Engineer: This site on holo-[acyl-carrier-protein] synthase from Actinomycetota asks a nanobody to cover a partly hydrophobic helix while satisfying polar groups on the neighboring strands and loops.

The target sequence is: MPVIGVGIDVADLGRFEASLARTPGLRDRLFTPAERERPIASLAARFAAKEALAKALGAPTGMAWHDAEVVSESSGRPRFELRGTVLARASELGVVSVHLSLSHDAGIASAMVVLES

The starting nanobody is: QLQLVESGGGLVQAGGSLRLSCTASGSYQYLGWFRQGPGKEREFVAYIRTSDGSTYYADSVKGRFTISRDNAKNTLYLQMNSLKSEDTAVYYCAATDFYRGRIAVVWGKGTRVTVSS

Backbone model:
């Protein structure tokens, strides 16, 4: 299964928290109702995940933030639920498998996305 | 057994209209149309979400194309108006699911649309 896209993104937790505090409505714009009640470290990692996914998909215009929801499996492992515009773009590229890894430590959150066909 | 069978393609003059049909048995999250023009990559045209009927369109076709579905006949339609030469392509019906990080797409064999100037 060839890799057809990779993306990585990093977010500073303090800077991210400040951005949400300064910009009313940003939390709702970035995160689905199911996502937005999580702690700040979790939200920063999810933001990084969506940015990493966009990079892996070739930074397409018109992708909606809510079309790339991050959910947790029962094991705690994160994965994407793709919808609408994001699913359409992944389908254009022939993506079959979407892999996600999240981490946060030392005041930063990071995400890595790998797309296989 | 799921099968997607397209019909309705043909030759049409610029400015004209054409309606594509696709019979799509089975249950999928999204039904839609993609197209591949000469020497181009496959691109998204339109999706309909089966759970609530929400529609999504590529920017290049908004206002000219309309996707619809007859649930009783398991038939998906694409009404194409104000056709342009750049709409010339093989049009594919697609049924898409996303499950646990995997995208499953079933493609029809395609129907050719040629728009003459």
């Amino acid at each position: 299964m060839p890799v057809i896209g990779v993306g990585i993104d990093v977010a500073d937790l303090g800077r991210f928290e400040a951005s949400l505090a300064r910009t009313p409505g940003l939390r709702d714009r970035l995160f689905t109702p199911a996502e937005r009640e999580r702690p700040i470290a979790s939200l920063a990692a999810r933001f990084a995940a969506k940015e990493a996914l966009a990079k892996a998909l070739g930074a397409p215009t018109g992708m909606a933030w809510h079309d790339a929801e991050v959910v947790s499996e029962s094991s705690g492992r994160p994965r994407f639920e793709l919808r609408g515009t994001v699913l359409a773009r992944a389908s254009e590229l022939g993506v079959v498998s979407v892999h996600l890894s999240l981490s946060h430590d030392a005041g930063i959150a990071s995400a890595m996305v790998v797309l296989e066909s | 057994q799921l099968q997607l069978v397209e019909s309705g393609g043909g030759l049409v003059q610029a400015g004209g209209s054409l309606r594509l049909s696709c019979t799509a048995s089975g249950s999928y999250q999204y039904l839609g149309w993609f197209r591949q023009g000469p020497g181009k990559e496959r691109e998204f045209v339109a999706y309909i979400r089966t759970s609530d009927g929400s529609t999504y369109y590529a920017d290049s076709v908004k206002g000219r194309f309309t996707i619809s579905r007859d649930n009783a006949k398991n038939t998906l339609y694409l009404q194409m108006n104000s056709l342009k030469s750049e709409d010339t392509a093989v049009y594919y019906c697609a049924a898409t699911d996303f499950y646990r990080g995997r995208i499953a797409v079933v493609w029809g064999k395609g129907t050719r649309v040629t728009v003459s100037s």

Numbering is sequential along each chain, with no antibody scheme. How do the two meet?

Analyst: Every structure and outcome here is computed, and none comes from a binding measurement. Binder Y30, F34, F44, Y47 and Y56 lie along the target's R83–G84 loop and the helix running to E92. Binder T96, F98 and I103 gather around target L87, while binder residues 101 to 103 follow the target's V96–V98 strand. Each variant is compared with the template, meaning the best design so far.

Engineer: What does F98W do?

Analyst: It underperforms in silico. Phenylalanine rests against target F80, E81, L82 and L87. Tryptophan keeps those partners, reaches target V98 and hydrogen bonds to E81, so the contacts don't explain the decline.

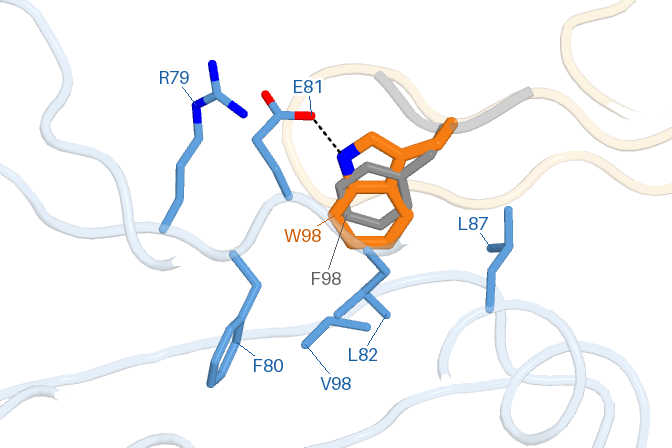
F98W near target F80, E81, L82 and L87, with the old side chain gray, the new one orange and target residues blue. Here and below, any dashes link polar atoms that lie close in one sampled model; the discussion ignores those that don't recur across predictions.

Engineer: And I103W?

Analyst: That variant underperforms by a wide margin. Isoleucine sits against target L87, A90 and V95, with a backbone hydrogen bond to target V96. With tryptophan, no reliable complex is predicted, perhaps because the ring is too large for the space between helix and strand.

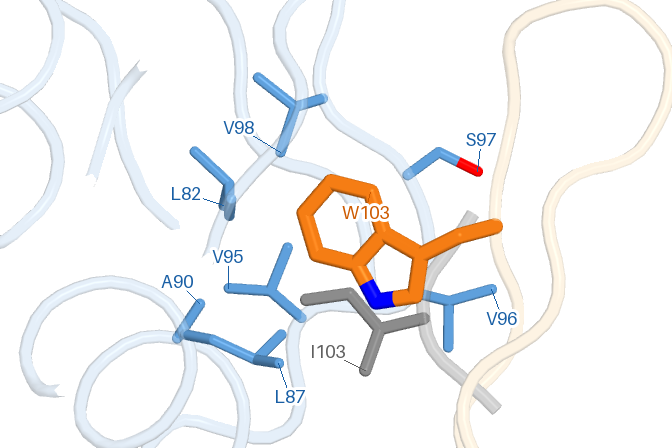
I103W among target L87, A90, V95 and V96.

Engineer: How does Y56R fare?

Analyst: It underperforms badly. The tyrosine lies against target G84, whereas the arginine variant cannot be placed with confidence. A long, positively charged side chain may suit this spot poorly.

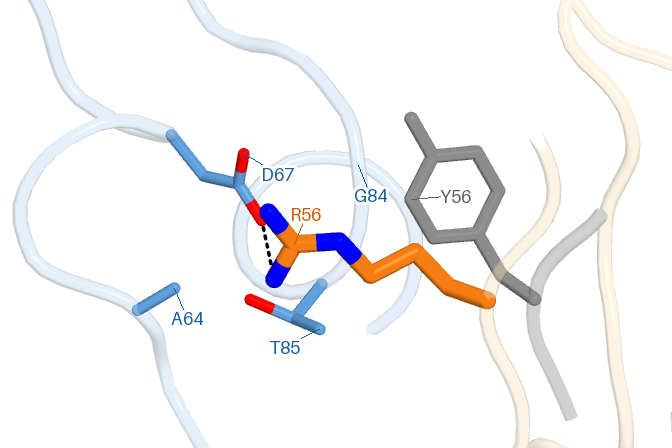
Y56R near target D67, G84 and T85.

Engineer: What about R102W?

Analyst: Here too the variant greatly underperforms. Arginine hydrogen bonds to target S97, and tryptophan leaves the binding mode uncertain. A rigid ring plausibly fits beside the strand less easily than a flexible polar chain.

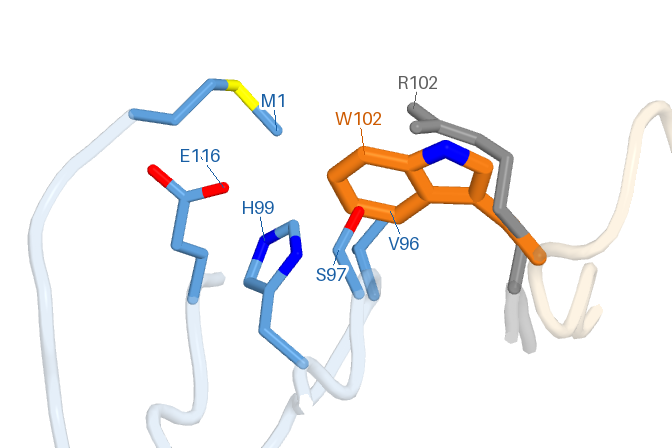
R102W, laid onto the template's pose, near target V96, S97 and H99.

Engineer: What happens with F98Y?

Analyst: It strongly outperforms the start in silico and becomes the template. The ring retains its contacts with target F80, E81, L82 and L87 and adds a hydrogen bond to the F80 backbone. The hydroxyl probably satisfies a polar group there with little added bulk. Binder R49 also ends up near target R83, a pairing of like charges that is apparently tolerated.

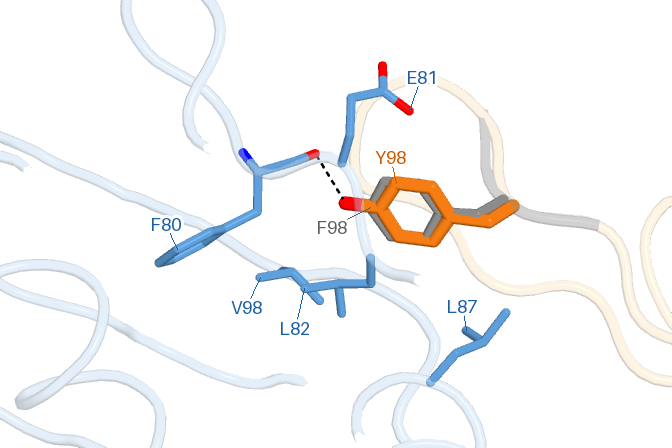
F98Y beside target F80, E81, L82 and L87.

Engineer: On that template, what does G53D do?

Analyst: The result is essentially unchanged, so glycine stays. Neither residue makes a lasting contact with the target, which likely explains why the added charge matters little.

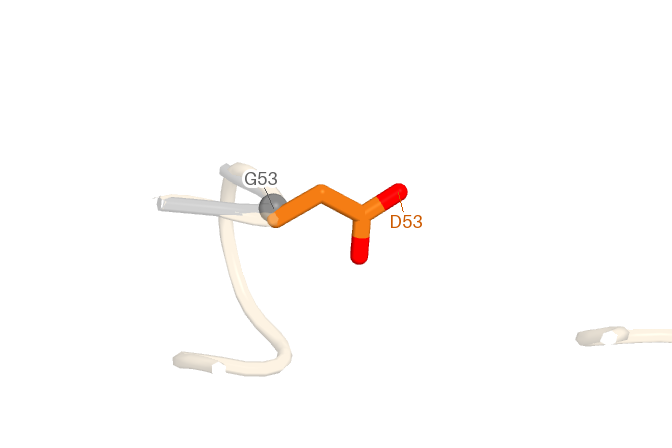
G53D, with no target residue close enough to be drawn.

Engineer: And Y98I?

Analyst: It underperforms severely. Of the tyrosine's partners, isoleucine keeps only target L87, and the bond to F80 disappears. Binder G101 also loses its backbone bond to target V98, and binder I103 leaves target V95. This suggests that the aromatic ring helps seat the whole loop.

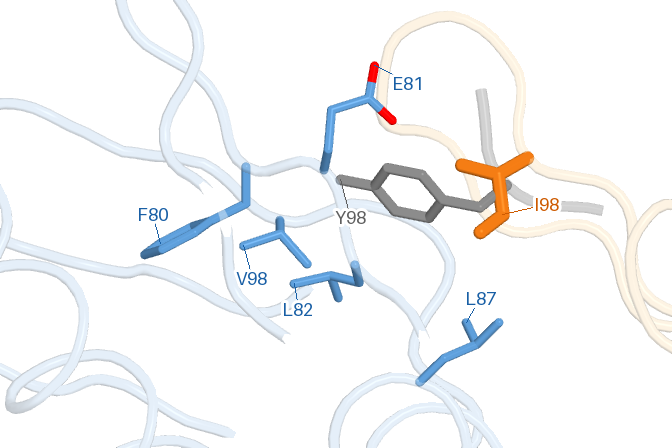
Y98I with target F80, L82, L87 and V98.

Engineer: How does R100K compare?

Analyst: It comes out about level, and arginine is retained. Arginine forms a salt bridge with target E73 while leaning against the like-charged target R79. Lysine still touches R79, but the bridge goes, as do the close like-charge pairings here and between binder R49 and target R83. Lost attraction and relieved repulsion may cancel.

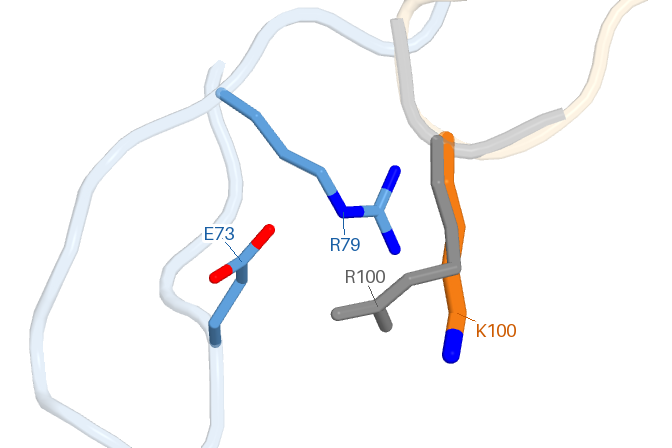
R100K beside target E73 and R79.

Engineer: What comes of Y30T?

Analyst: The template far outperforms it. Tyrosine covers target R83, G84 and L87 and hydrogen bonds to the G84 backbone. Threonine yields no dependable arrangement of the two proteins, presumably because it is too short to span the junction of loop and helix.

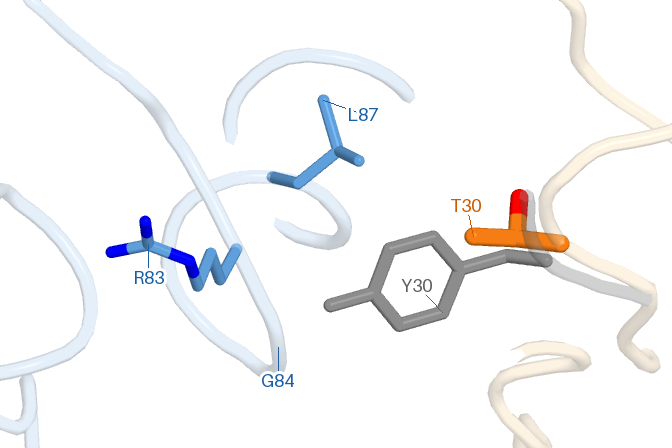
Y30T, laid onto the template's pose, near target R83, G84 and L87.

Engineer: What about T96G?

Analyst: It underperforms heavily. Threonine touches target L87, while glycine has no consistent partner. Binder Y47 gains packing and a hydrogen bond at the target G84 backbone, but binder Y30 loses its own bond there. Removing the side chain may leave a gap that rearranges its neighbors.

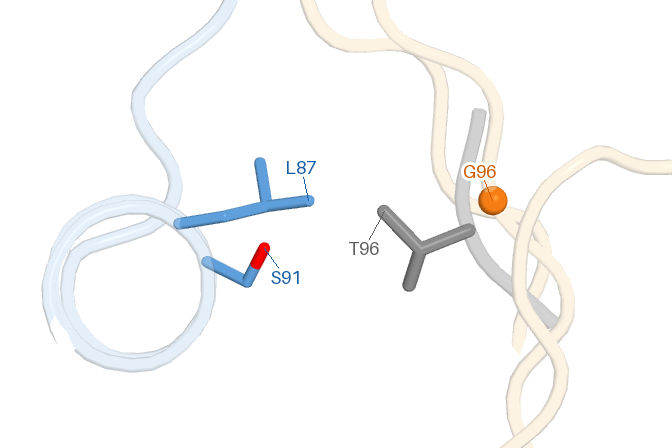
T96G near target L87 and S91.

Engineer: And V105N?

Analyst: This mutation outperforms the template in silico and is carried forward alongside F98Y. Valine only grazes target S91, whereas asparagine hydrogen bonds to it. An amide seems a better match for the serine hydroxyl than a hydrocarbon is.

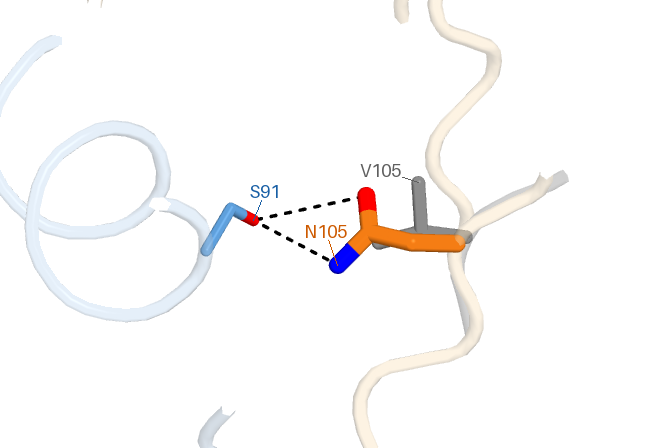
V105N beside target S91.

Engineer: What does G53D do with N105 in place?

Analyst: Again it makes no real difference and is left out. With either residue, the position still has no stable contact with the target.

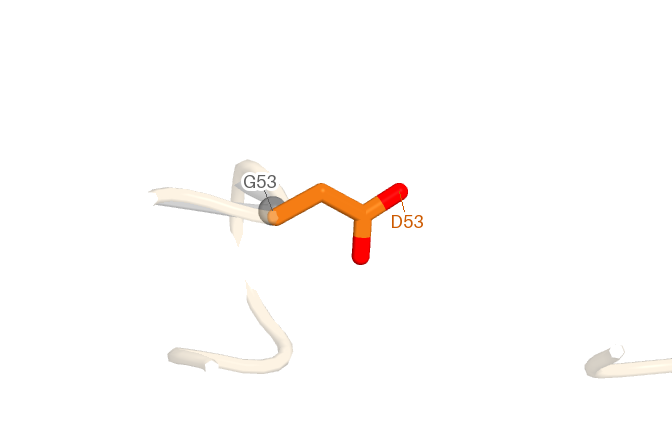
G53D, with no target residue near enough to appear.

Engineer: How does Y56T fare?

Analyst: It roughly ties the template, which keeps its tyrosine. That ring now touches target G84 and T85, and threonine holds on to T85 alone. The ring therefore looks dispensable, and the trouble with Y56R more likely comes from arginine's charge or length.

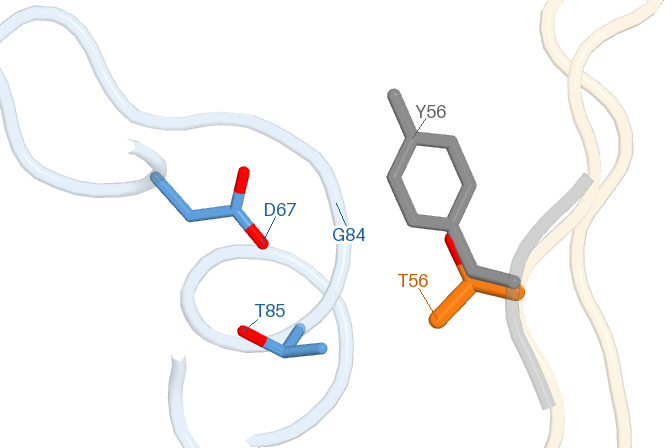
Y56T near target D67, G84 and T85.

Engineer: What happens with T96Q?

Analyst: It underperforms by a long way. Glutamine trades the contact with target L87 for a hydrogen bond to target S91, and binder R100 loses both its salt bridge to target E73 and its contact with R79. Since glycine also gives up L87, a compact side chain against that leucine appears to matter.

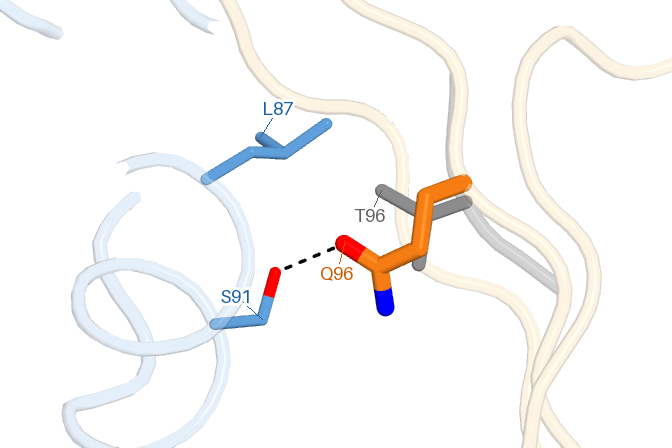
T96Q beside target L87 and S91.

Engineer: And R102K?

Analyst: The two perform alike, so arginine remains. Lysine preserves the hydrogen bond to target S97. Set beside R102W, this suggests that either flexible, positively charged donor will serve.

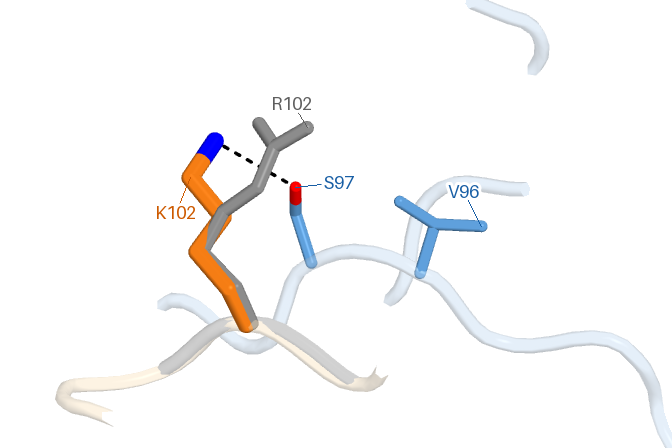
R102K alongside target V96 and S97.

Engineer: What does G101L do?

Analyst: It sharply underperforms in silico. Glycine pairs its backbone with that of target V98, but leucine gives no trustworthy docked structure. That pairing may require a close approach or a backbone shape that a side chain obstructs.

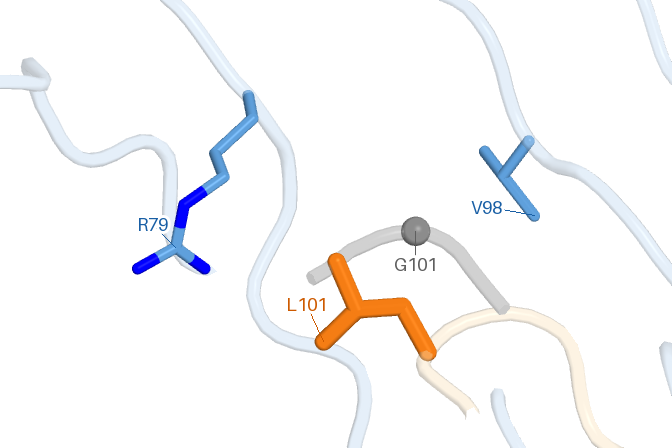
G101L, laid onto the template's pose, near target R79 and V98.

Engineer: How does Y98F compare?

Analyst: It underperforms, and tyrosine stays. Phenylalanine still meets target F80, E81, L82 and L87 but cannot hydrogen bond to the F80 backbone, and binder R100 stops resting against target R79. The hydroxyl thus seems to contribute with N105 present as well.

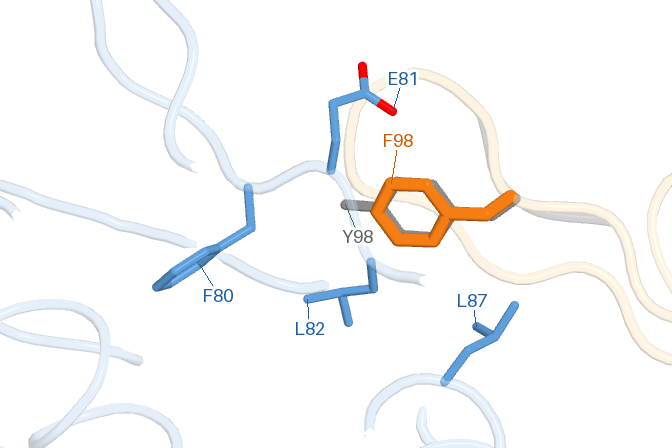
Y98F beside target F80, E81, L82 and L87.

Engineer: Which design is best overall?

Analyst: F98Y+V105N, which far outperforms the start in silico and has a confidently predicted interface. Its sequence is: QLQLVESGGGLVQAGGSLRLSCTASGSYQYLGWFRQGPGKEREFVAYIRTSDGSTYYADSVKGRFTISRDNAKNTLYLQMNSLKSEDTAVYYCAATDYYRGRIANVWGKGTRVTVSS

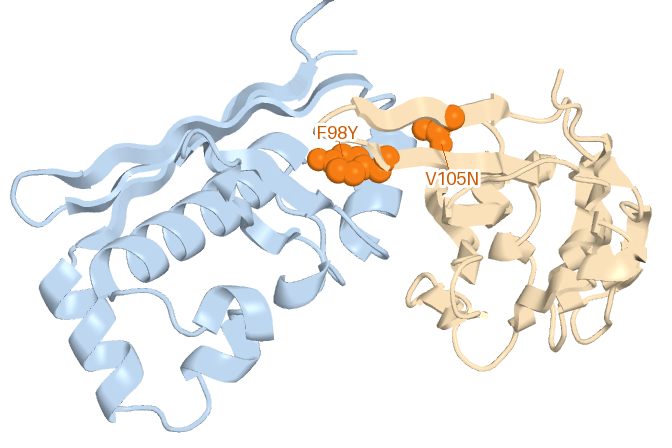
The final complex, with the target pale blue, the binder pale orange and the side chains changed by F98Y+V105N as orange spheres.

Engineer: What does this target want from a binder?

Analyst: The predictions favor close packing around target L87, combined with hydrogen bonds to the nearby backbone. On the binder, that means tyrosines at 30 and 98, reaching target G84 and F80 respectively, plus a compact threonine at 96 and isoleucine at 103. Along the target's V96–V98 strand, they favor glycine at binder 101 and arginine or lysine at 102. At binder 105, asparagine offers target S91 a polar partner. Binder F34, F44 and Y47 also cover the helix, though no variant tests them.

The binder tolerates aspartate at 53, threonine at 56 and lysine at 100, with no predicted gain. The predictions argue against bulky replacements at 101 to 103, arginine at 56, small side chains in place of the rings at 30 and 98, and removing or lengthening the side chain at 96. An added hydrogen bond is not enough by itself, as F98W and T96Q show. The favored mutations add one while keeping roughly the original size and the surrounding packing.